# Changing a nanobody against a CHC2-type zinc finger protein

The target is a zinc finger CHC2-type domain-containing protein from Pseudomonadota.

Target sequence: MMTNQRKAARYSNTQAARKQNLNADYIKQTLAPRDLYRHELPGAPLKKHGWNDGGLCPFHSDNKPGSFRVNLATGAYKCFACGAAGADVIAFAMALYGLQFVEALAKLADDWGLAW

Starting nanobody, numbered sequentially along the chain: QVQLQESGGGLVQPGSSLRLSCAASGFTFDDYDMHWVRQAPGKGPEWVSIINDGGSITNYATSVKGRFSISRDNPSKTLYLQMNSLRPEDSAVYYCARIDPDTSSVDFDSAFPYRGQGTQVTVSS

Here is the predicted structure of the unmutated complex.
């Protein structure tokens, strides 16, 4: 029979294992780029399959859309005006919030209610 | 097959104006955002401007904003770049370009696989 210390340690290990199950592949398989970009880029139309107008670029002072593009199949983004770019939604979160990789994974999982 | 042909370049003095044209064929022009990009000798390619498929949205690189104006005529399948107050640093080969909507690449050359042979603009001081 497990003691209270062993039960607490097992519970603690289960929570740690859930946190350590976060990885980039899980986030990219579970979080649709359309959902993230619709939330983060208000006013962007986001109607097309791949590359879309992303509206105003969040990475430089721009008063007009057109130069900032997002890919709804891959999560990639590119601003032709300022050069900001990334290959997926994790890179976008890192750049947008100034986060390190693991911090960005945790933030995306927490904000979007993803299992971890 | 996608074909783009630029014209209207030339040798001009600083402060002059030029209007570039781009004739498009082999795709449904009206469905695509169009771009101008330029490349000076010994430099990498530089994005200049975008106009969306309907012509309602335009944007420009900081280096040309206020001096250049992009437009399109969808019935004639033609893209334009009006260049005013030209400077020596505007000297380049100018290309009209179309993005590949299905690529995942963020690299400039991979993002614009469809471009013409270019038209040379030389602004001589």
């Amino acid at each position: 029979m497990m003691t209270n210390q062993r039960k607490a340690a097992r519970y603690s290990n289960t929570q740690a294992a859930r946190k350590q199950n976060l990885n980039a592949d899980y986030i990219k398989q579970t979080l649709a780029p359309r959902d993230l970009y619709r939330h983060e880029l208000p006013g962007a139309p986001l109607k097309k399959h791949g590359w879309n107008d992303g509206g105003l670029c969040p990475f430089h002072s721009d008063n007009k859309p057109g130069s900032f593009r997002v890919n709804l199949a891959t999560g990639a983004y590119k601003c032709f005006a300022c050069g900001a770019a990334g290959a997926d939604v994790i890179a976008f979160a890192m750049a947008l919030y100034g986060l390190q990789f693991v911090e960005a994974l945790a933030k995306l999982a927490d904000d979007w209610g993803l299992a971890w | 097959q996608v074909q783009l042909q630029e014209s209207g370049g030339g040798l001009v003095q600083p402060g002059s104006s030029l209007r570039l044209s781009c004739a498009a064929s082999g795709f449904t022009f009206d469905d695509y955002d169009m771009h101008w990009v330029r490349q000076a000798p010994g430099k990498g390619p530089e994005w200049v401007s975008i106009i969306n498929d309907g012509g309602s949205i335009t944007n420009y690189a900081t280096s040309v904003k206020g001096r250049f104006s992009i437009s399109r005529d969808n019935p004639s399948k033609t893209l334009y770049l009006q260049m005013n107050s030209l400077r020596p640093e505007d000297s380049a080969v100018y290309y009209c370009a179309r993005i590949d909507p299905d690529t995942s690449s963020v690299d400039f050359d991979s993002a614009f696989p469809y471009r013409g042979q270019g038209t040379q603009v030389t602004v001589s001081s």

None of these binders has been made or assayed; the structures and binding effects are all predictions.

## Glycine in place of Asp100

Problem: My budget covers only mutants that improve binding. Does glycine in place of the binder's Asp100 qualify?

Solution: It doesn't; predicted binding drops sharply. Asp100, in CDR3, only grazes target Trp51, yet the mutant has no reliable bound arrangement. So small a contact does not explain the loss. Glycine frees the backbone and may loosen the loop. The starting nanobody remains the working design.

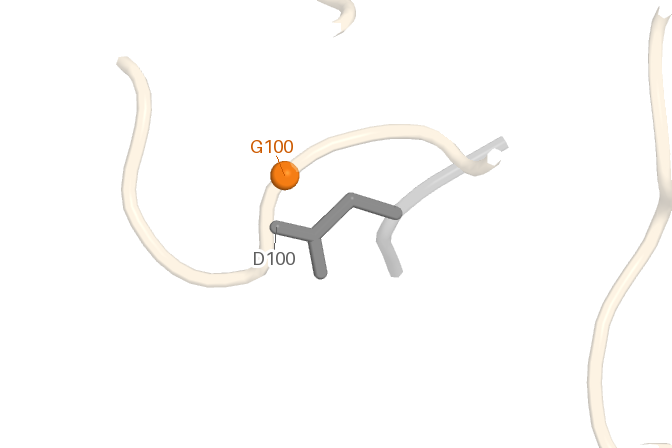
Glycine in place of Asp100, with old side chains gray, new ones orange and target residues blue, though here none is near enough to draw. Dashes in these pictures mark polar contacts in a single prediction; the text follows the consensus of the predictions, so the two can differ.

## Threonine in place of Ile57

Problem: Is the mutant with threonine in place of Ile57, in CDR2, going to bind worse?

Solution: No, it is predicted to bind about equally. Both residues are compact and branched at the beta carbon, and both rest against target Pro65. Binder Asp102 gains a hydrogen bond to target His49, without evident net benefit. The working design keeps isoleucine.

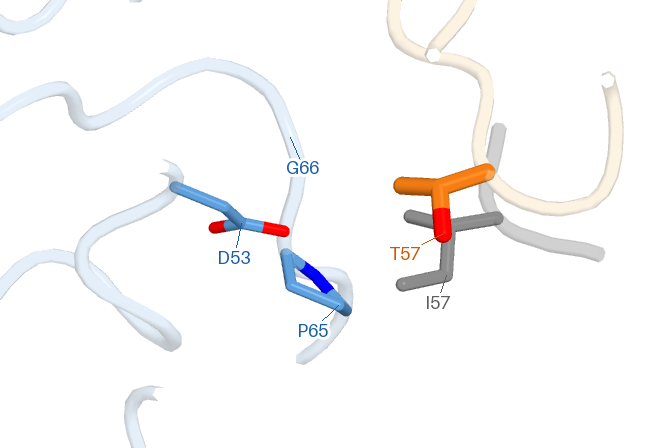
Threonine in place of Ile57, with target Asp53, Pro65 and Gly66.

## Tryptophan in place of Ile57

Problem: Predict how tryptophan in place of the binder's Ile57 affects complex formation.

Solution: Complex formation is predicted to be strongly disfavoured. Isoleucine lies against target Pro65, whereas the mutant cannot be placed on the target with confidence. The broad indole ring may be too large for this spot, and it is not kept.

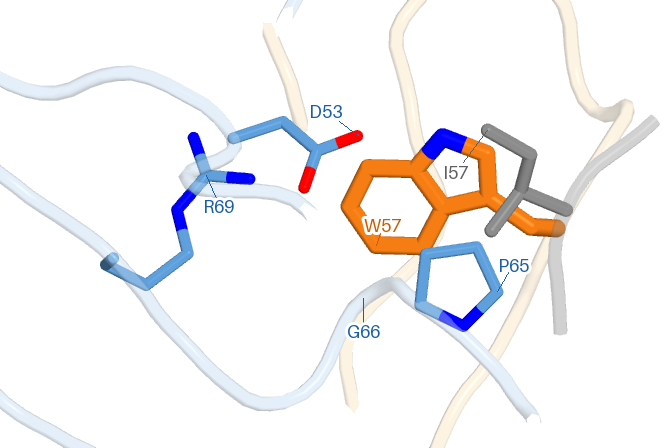
Tryptophan in place of Ile57, with target Asp53, Pro65, Gly66 and Arg69.

## Glycine in place of Asn59

Problem: Does glycine in place of Asn59, in CDR2, improve complementarity at the interface?

Solution: No, modelled binding worsens greatly. Asn59 hydrogen-bonds to target Asp62 and to the backbone of target Lys64 and Pro65. An amide, both donor and acceptor, suits such a loop. Glycine has no side chain to offer, which probably explains why no dependable complex emerges. Asn59 stays.

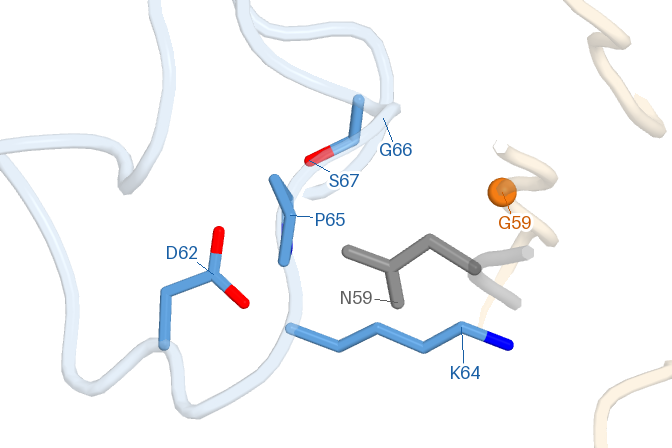
Glycine in place of Asn59, with target Asp62, Lys64, Pro65, Gly66 and Ser67.

## Asparagine in place of Asp33

Problem: Relative to the working design, would asparagine in place of Asp33, in CDR1, be expected to raise or lower binding?

Solution: Lower it, most likely, and by a lot. Asp33 forms a salt bridge with target Arg69, while the mutant's placement is uncertain. Asparagine has nearly the same shape but is neutral, suggesting that the charge matters. The change is dropped.

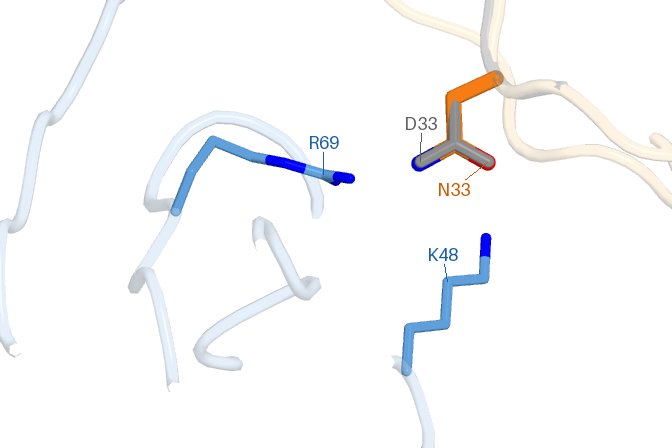
Asparagine in place of Asp33, overlaid on the earlier design's pose, with target Lys48 and Arg69.

## Glycine in place of Asp33

Problem: I can afford only mutants that bind better. Does glycine in place of the binder's Asp33 qualify?

Solution: It doesn't; computed binding falls steeply. The carboxylate that pairs with target Arg69 is gone, and no convincing complex remains. Both neutral replacements fare badly, which points again to the salt bridge. Asp33 is retained.

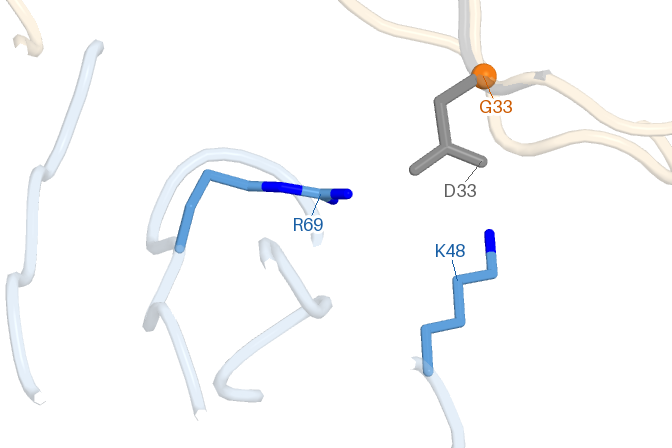
Glycine in place of Asp33, overlaid on the earlier design's pose, with target Lys48 and Arg69.

## Tyrosine in place of Ser104

Problem: Will the mutant with tyrosine in place of Ser104, in CDR3, bind the target worse?

Solution: Yes, it is predicted to bind worse. The small serine sits against target Thr74; with tyrosine, the binder has no well-defined position. An aromatic ring may be hard to accommodate where the loop meets the target. Serine stays.

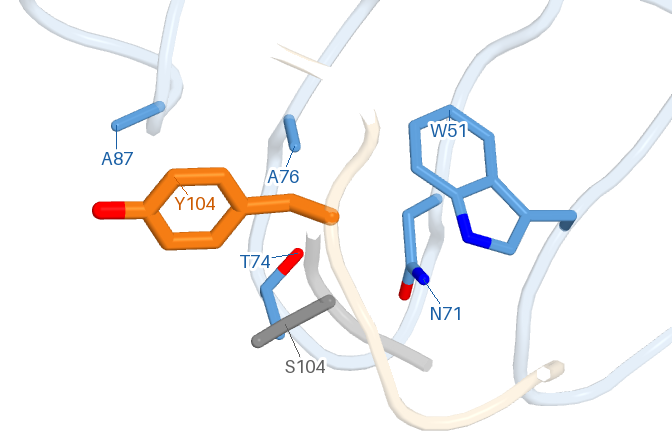
Tyrosine in place of Ser104, with target Trp51, Asn71, Thr74, Ala76 and Ala87.

## Glutamine in place of Ile57

Problem: What does glutamine in place of the binder's Ile57 do to complex formation?

Solution: Complex formation is predicted to be heavily disfavoured. Isoleucine's contact with target Pro65 gives way to an uncertain binding arrangement. Glutamine is slimmer than tryptophan, so bulk alone seems an incomplete explanation. The position may prefer the short, beta-branched shape shared by isoleucine and threonine. Ile57 remains.

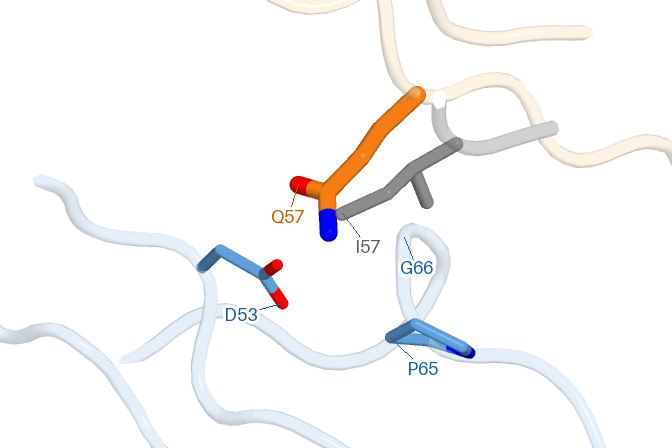
Glutamine in place of Ile57, with target Asp53, Pro65 and Gly66.

## Phenylalanine in place of Ser110

Problem: Does phenylalanine in place of Ser110, in CDR3, make the binder a better match for the target?

Solution: Yes, predicted binding improves. Neither residue touches the target consistently, so contacts do not explain the gain. The ring might help settle CDR3 into a useful shape. Phe110 enters the working design.

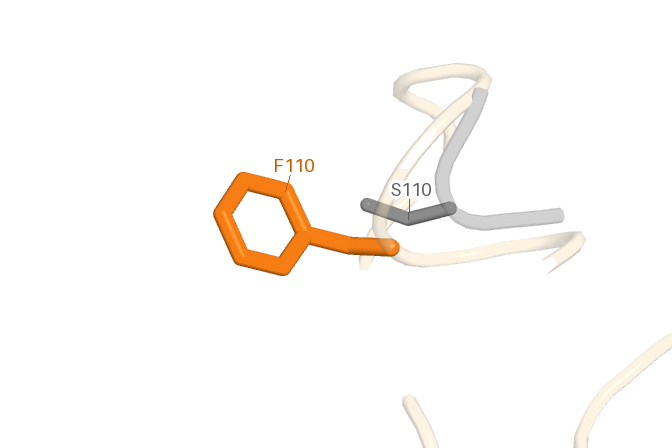
Phenylalanine in place of Ser110, with no target residue near enough to draw.

## Threonine in place of Ile57, alongside Phe110

Problem: Now that the working design carries Phe110, would threonine in place of Ile57 raise or lower binding?

Solution: It is expected to lower it. Threonine still meets target Pro65, but binder Ile50 loses its contact with target Arg69, and the backbone of binder Pro101 loses its hydrogen bond to target Asn71. A change that was neutral earlier now has a cost, perhaps through a shift in how the binder sits. It is not adopted.

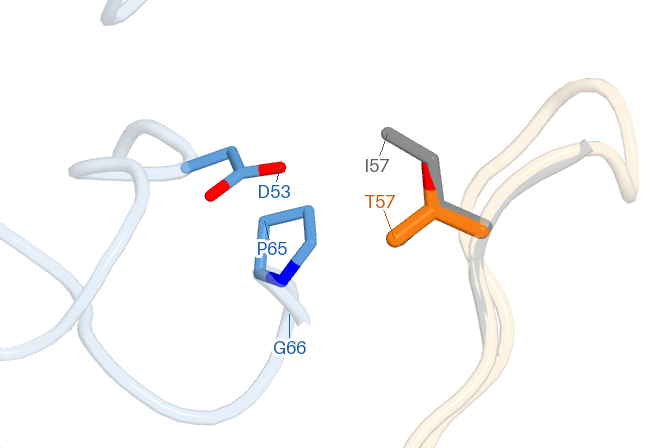
Threonine in place of Ile57, with target Asp53, Pro65 and Gly66.

## Isoleucine in place of Ala111

Problem: I have funds only for improved binders. Does isoleucine in place of Ala111, in CDR3, qualify?

Solution: It qualifies; predicted binding goes up. Alanine makes no lasting contact, whereas isoleucine reaches target Trp51, Lys78 and Phe80. Two aromatic rings and a lysine's hydrocarbon stem plausibly suit the larger nonpolar side chain. Binder Pro101 also gains a backbone-to-backbone hydrogen bond with target Trp51. Ile111 joins Phe110 in the working design.

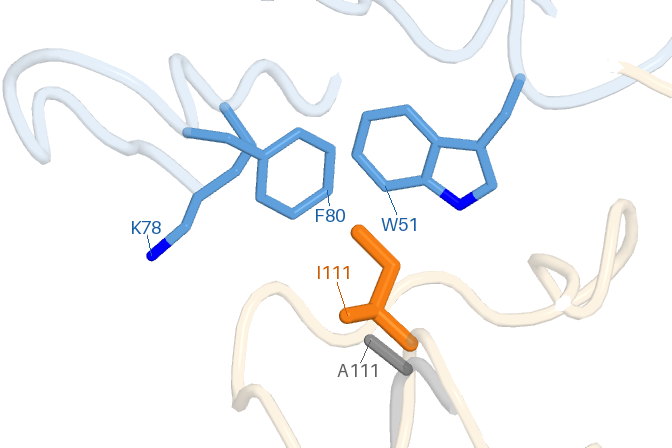
Isoleucine in place of Ala111, with target Trp51, Lys78 and Phe80.

## Isoleucine in place of Thr103

Problem: Is isoleucine in place of Thr103, in CDR3, going to weaken binding?

Solution: No, modelled binding is about equal. The backbone of Thr103 hydrogen-bonds to target Trp51 and Asn71. Isoleucine keeps only the bond to Trp51, and binder Pro101 loses its backbone bond with that same residue. The contacts do not show why these losses cost so little. The working design keeps threonine.

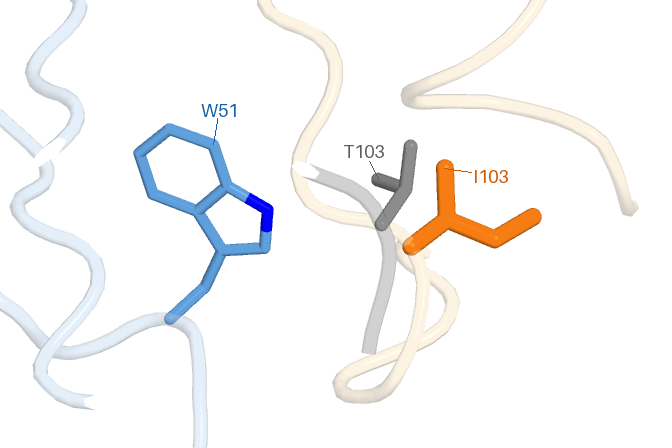
Isoleucine in place of Thr103, with target Trp51.

## Proline in place of Ile111

Problem: Predict the effect of proline in place of the binder's Ile111 on complex formation.

Solution: Complex formation is predicted to be much less favourable. Isoleucine nestles against target Trp51, Lys78 and Phe80, while the proline mutant finds no trustworthy fit. Proline has less reach, restricts the backbone and lacks an amide hydrogen, so it may both forfeit packing and distort CDR3. Ile111 stays.

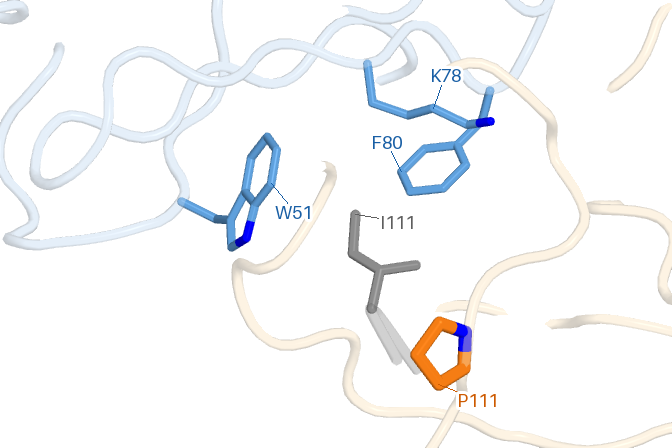
Proline in place of Ile111, overlaid on the earlier design's pose, with target Trp51, Lys78 and Phe80.

## Tryptophan in place of Ile57, alongside Phe110 and Ile111

Problem: With Phe110 and Ile111 in the binder, does tryptophan in place of Ile57 improve complementarity?

Solution: No, computed binding is far worse. Where isoleucine leans on target Pro65, tryptophan again leaves the complex poorly defined. The gains in CDR3 apparently cannot offset a poor fit in CDR2, and the change is discarded.

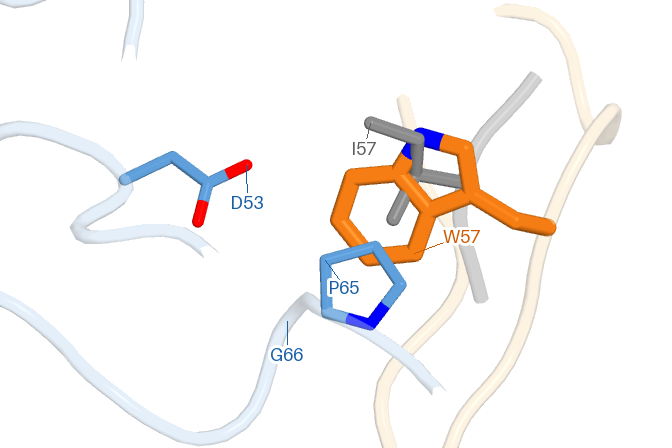
Tryptophan in place of Ile57, with target Asp53, Pro65 and Gly66.

## Leucine in place of Ile99

Problem: Compared with the working design, would leucine in place of Ile99, in CDR3, be expected to raise or lower binding?

Solution: Raise it, most likely. Both isomers press against target Trp51. With leucine, the backbones of binder Asp100 and Thr103 gain hydrogen bonds to target Trp51 and Thr74, respectively. In exchange, binder Trp47 loses contact with target Ser67, binder Ile57 leaves target Pro65, and binder Pro101 loses its backbone bond with target Trp51. Moving the side-chain branch outward may let CDR3 seat more comfortably. Leu99 is carried forward.

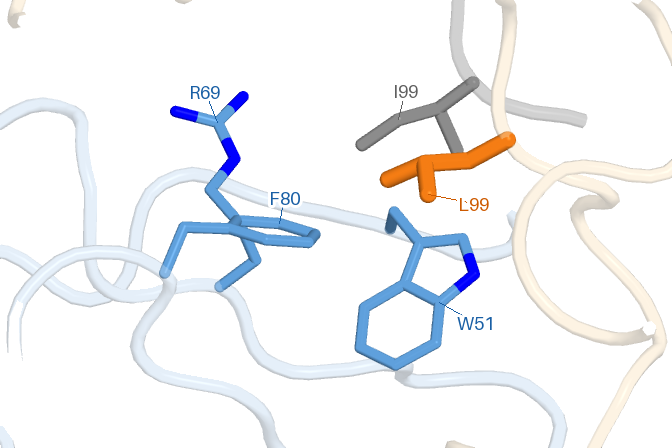
Leucine in place of Ile99, with target Trp51, Arg69 and Phe80.

## Glycine in place of Asp100, alongside Leu99, Phe110 and Ile111

Problem: Only better binders fit my budget. Does glycine in place of Asp100 qualify in this working design?

Solution: It doesn't; predicted binding goes down. The backbone of Asp100 hydrogen-bonds to target Trp51, which glycine merely brushes. Binder Ser104 also loses contact with target Thr74. Added contacts of binder Ile57 with target Pro65 and binder Leu99 with target Arg69 do not compensate. Extra loop flexibility could explain both glycine results at this position. Asp100 stays.

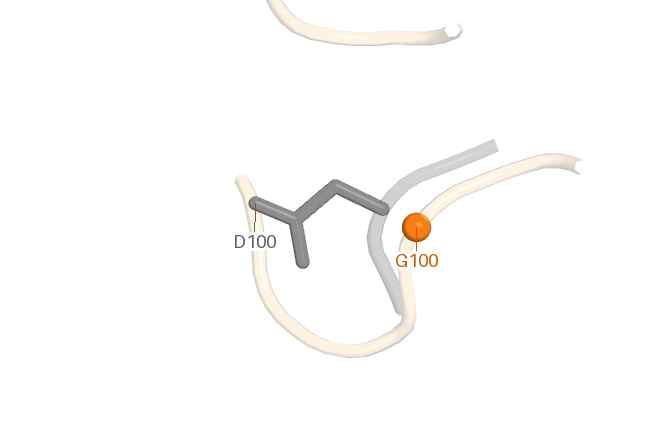
Glycine in place of Asp100, with no target residue near enough to draw.

## What the target wants from a binder

The best design overall carries Leu99, Phe110 and Ile111. It is predicted to bind far better than the starting nanobody, and its interface is modelled with confidence.

Final sequence: QVQLQESGGGLVQPGSSLRLSCAASGFTFDDYDMHWVRQAPGKGPEWVSIINDGGSITNYATSVKGRFSISRDNPSKTLYLQMNSLRPEDSAVYYCARLDPDTSSVDFDFIFPYRGQGTQVTVSS

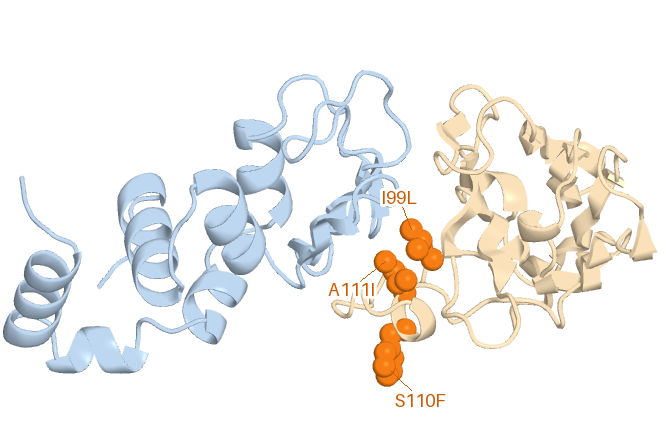
The whole final complex, with the target pale blue, the binder pale orange and side chains that differ from the start as orange spheres.

The predictions favour nonpolar side chains against target Trp51, Lys78 and Phe80. In the final complex, binder Leu99 and Ile111 cover Trp51, Ile111 also reaches Lys78, and binder His35, Trp47 and Phe112 meet Phe80. Phenylalanine is preferred to serine at binder position 110, despite making no consistent contact.

They also favour specific polar partners. Binder position 33 calls for a negative charge, which in the final design pairs with target Lys48 and Arg69. Position 59 is well served by an amide that hydrogen-bonds to the backbone of target Lys64 and Pro65. The CDR3 backbone adds bonds to target Trp51, Asn71 and Thr74.

Elsewhere on the binder, the predictions prefer a compact, beta-branched residue at 57, with isoleucine the safer choice, and serine over tyrosine at 104. They argue against neutralizing Asp33, removing the side chain of Asn59, placing tryptophan or glutamine at 57, and introducing glycine at 100 or proline at 111.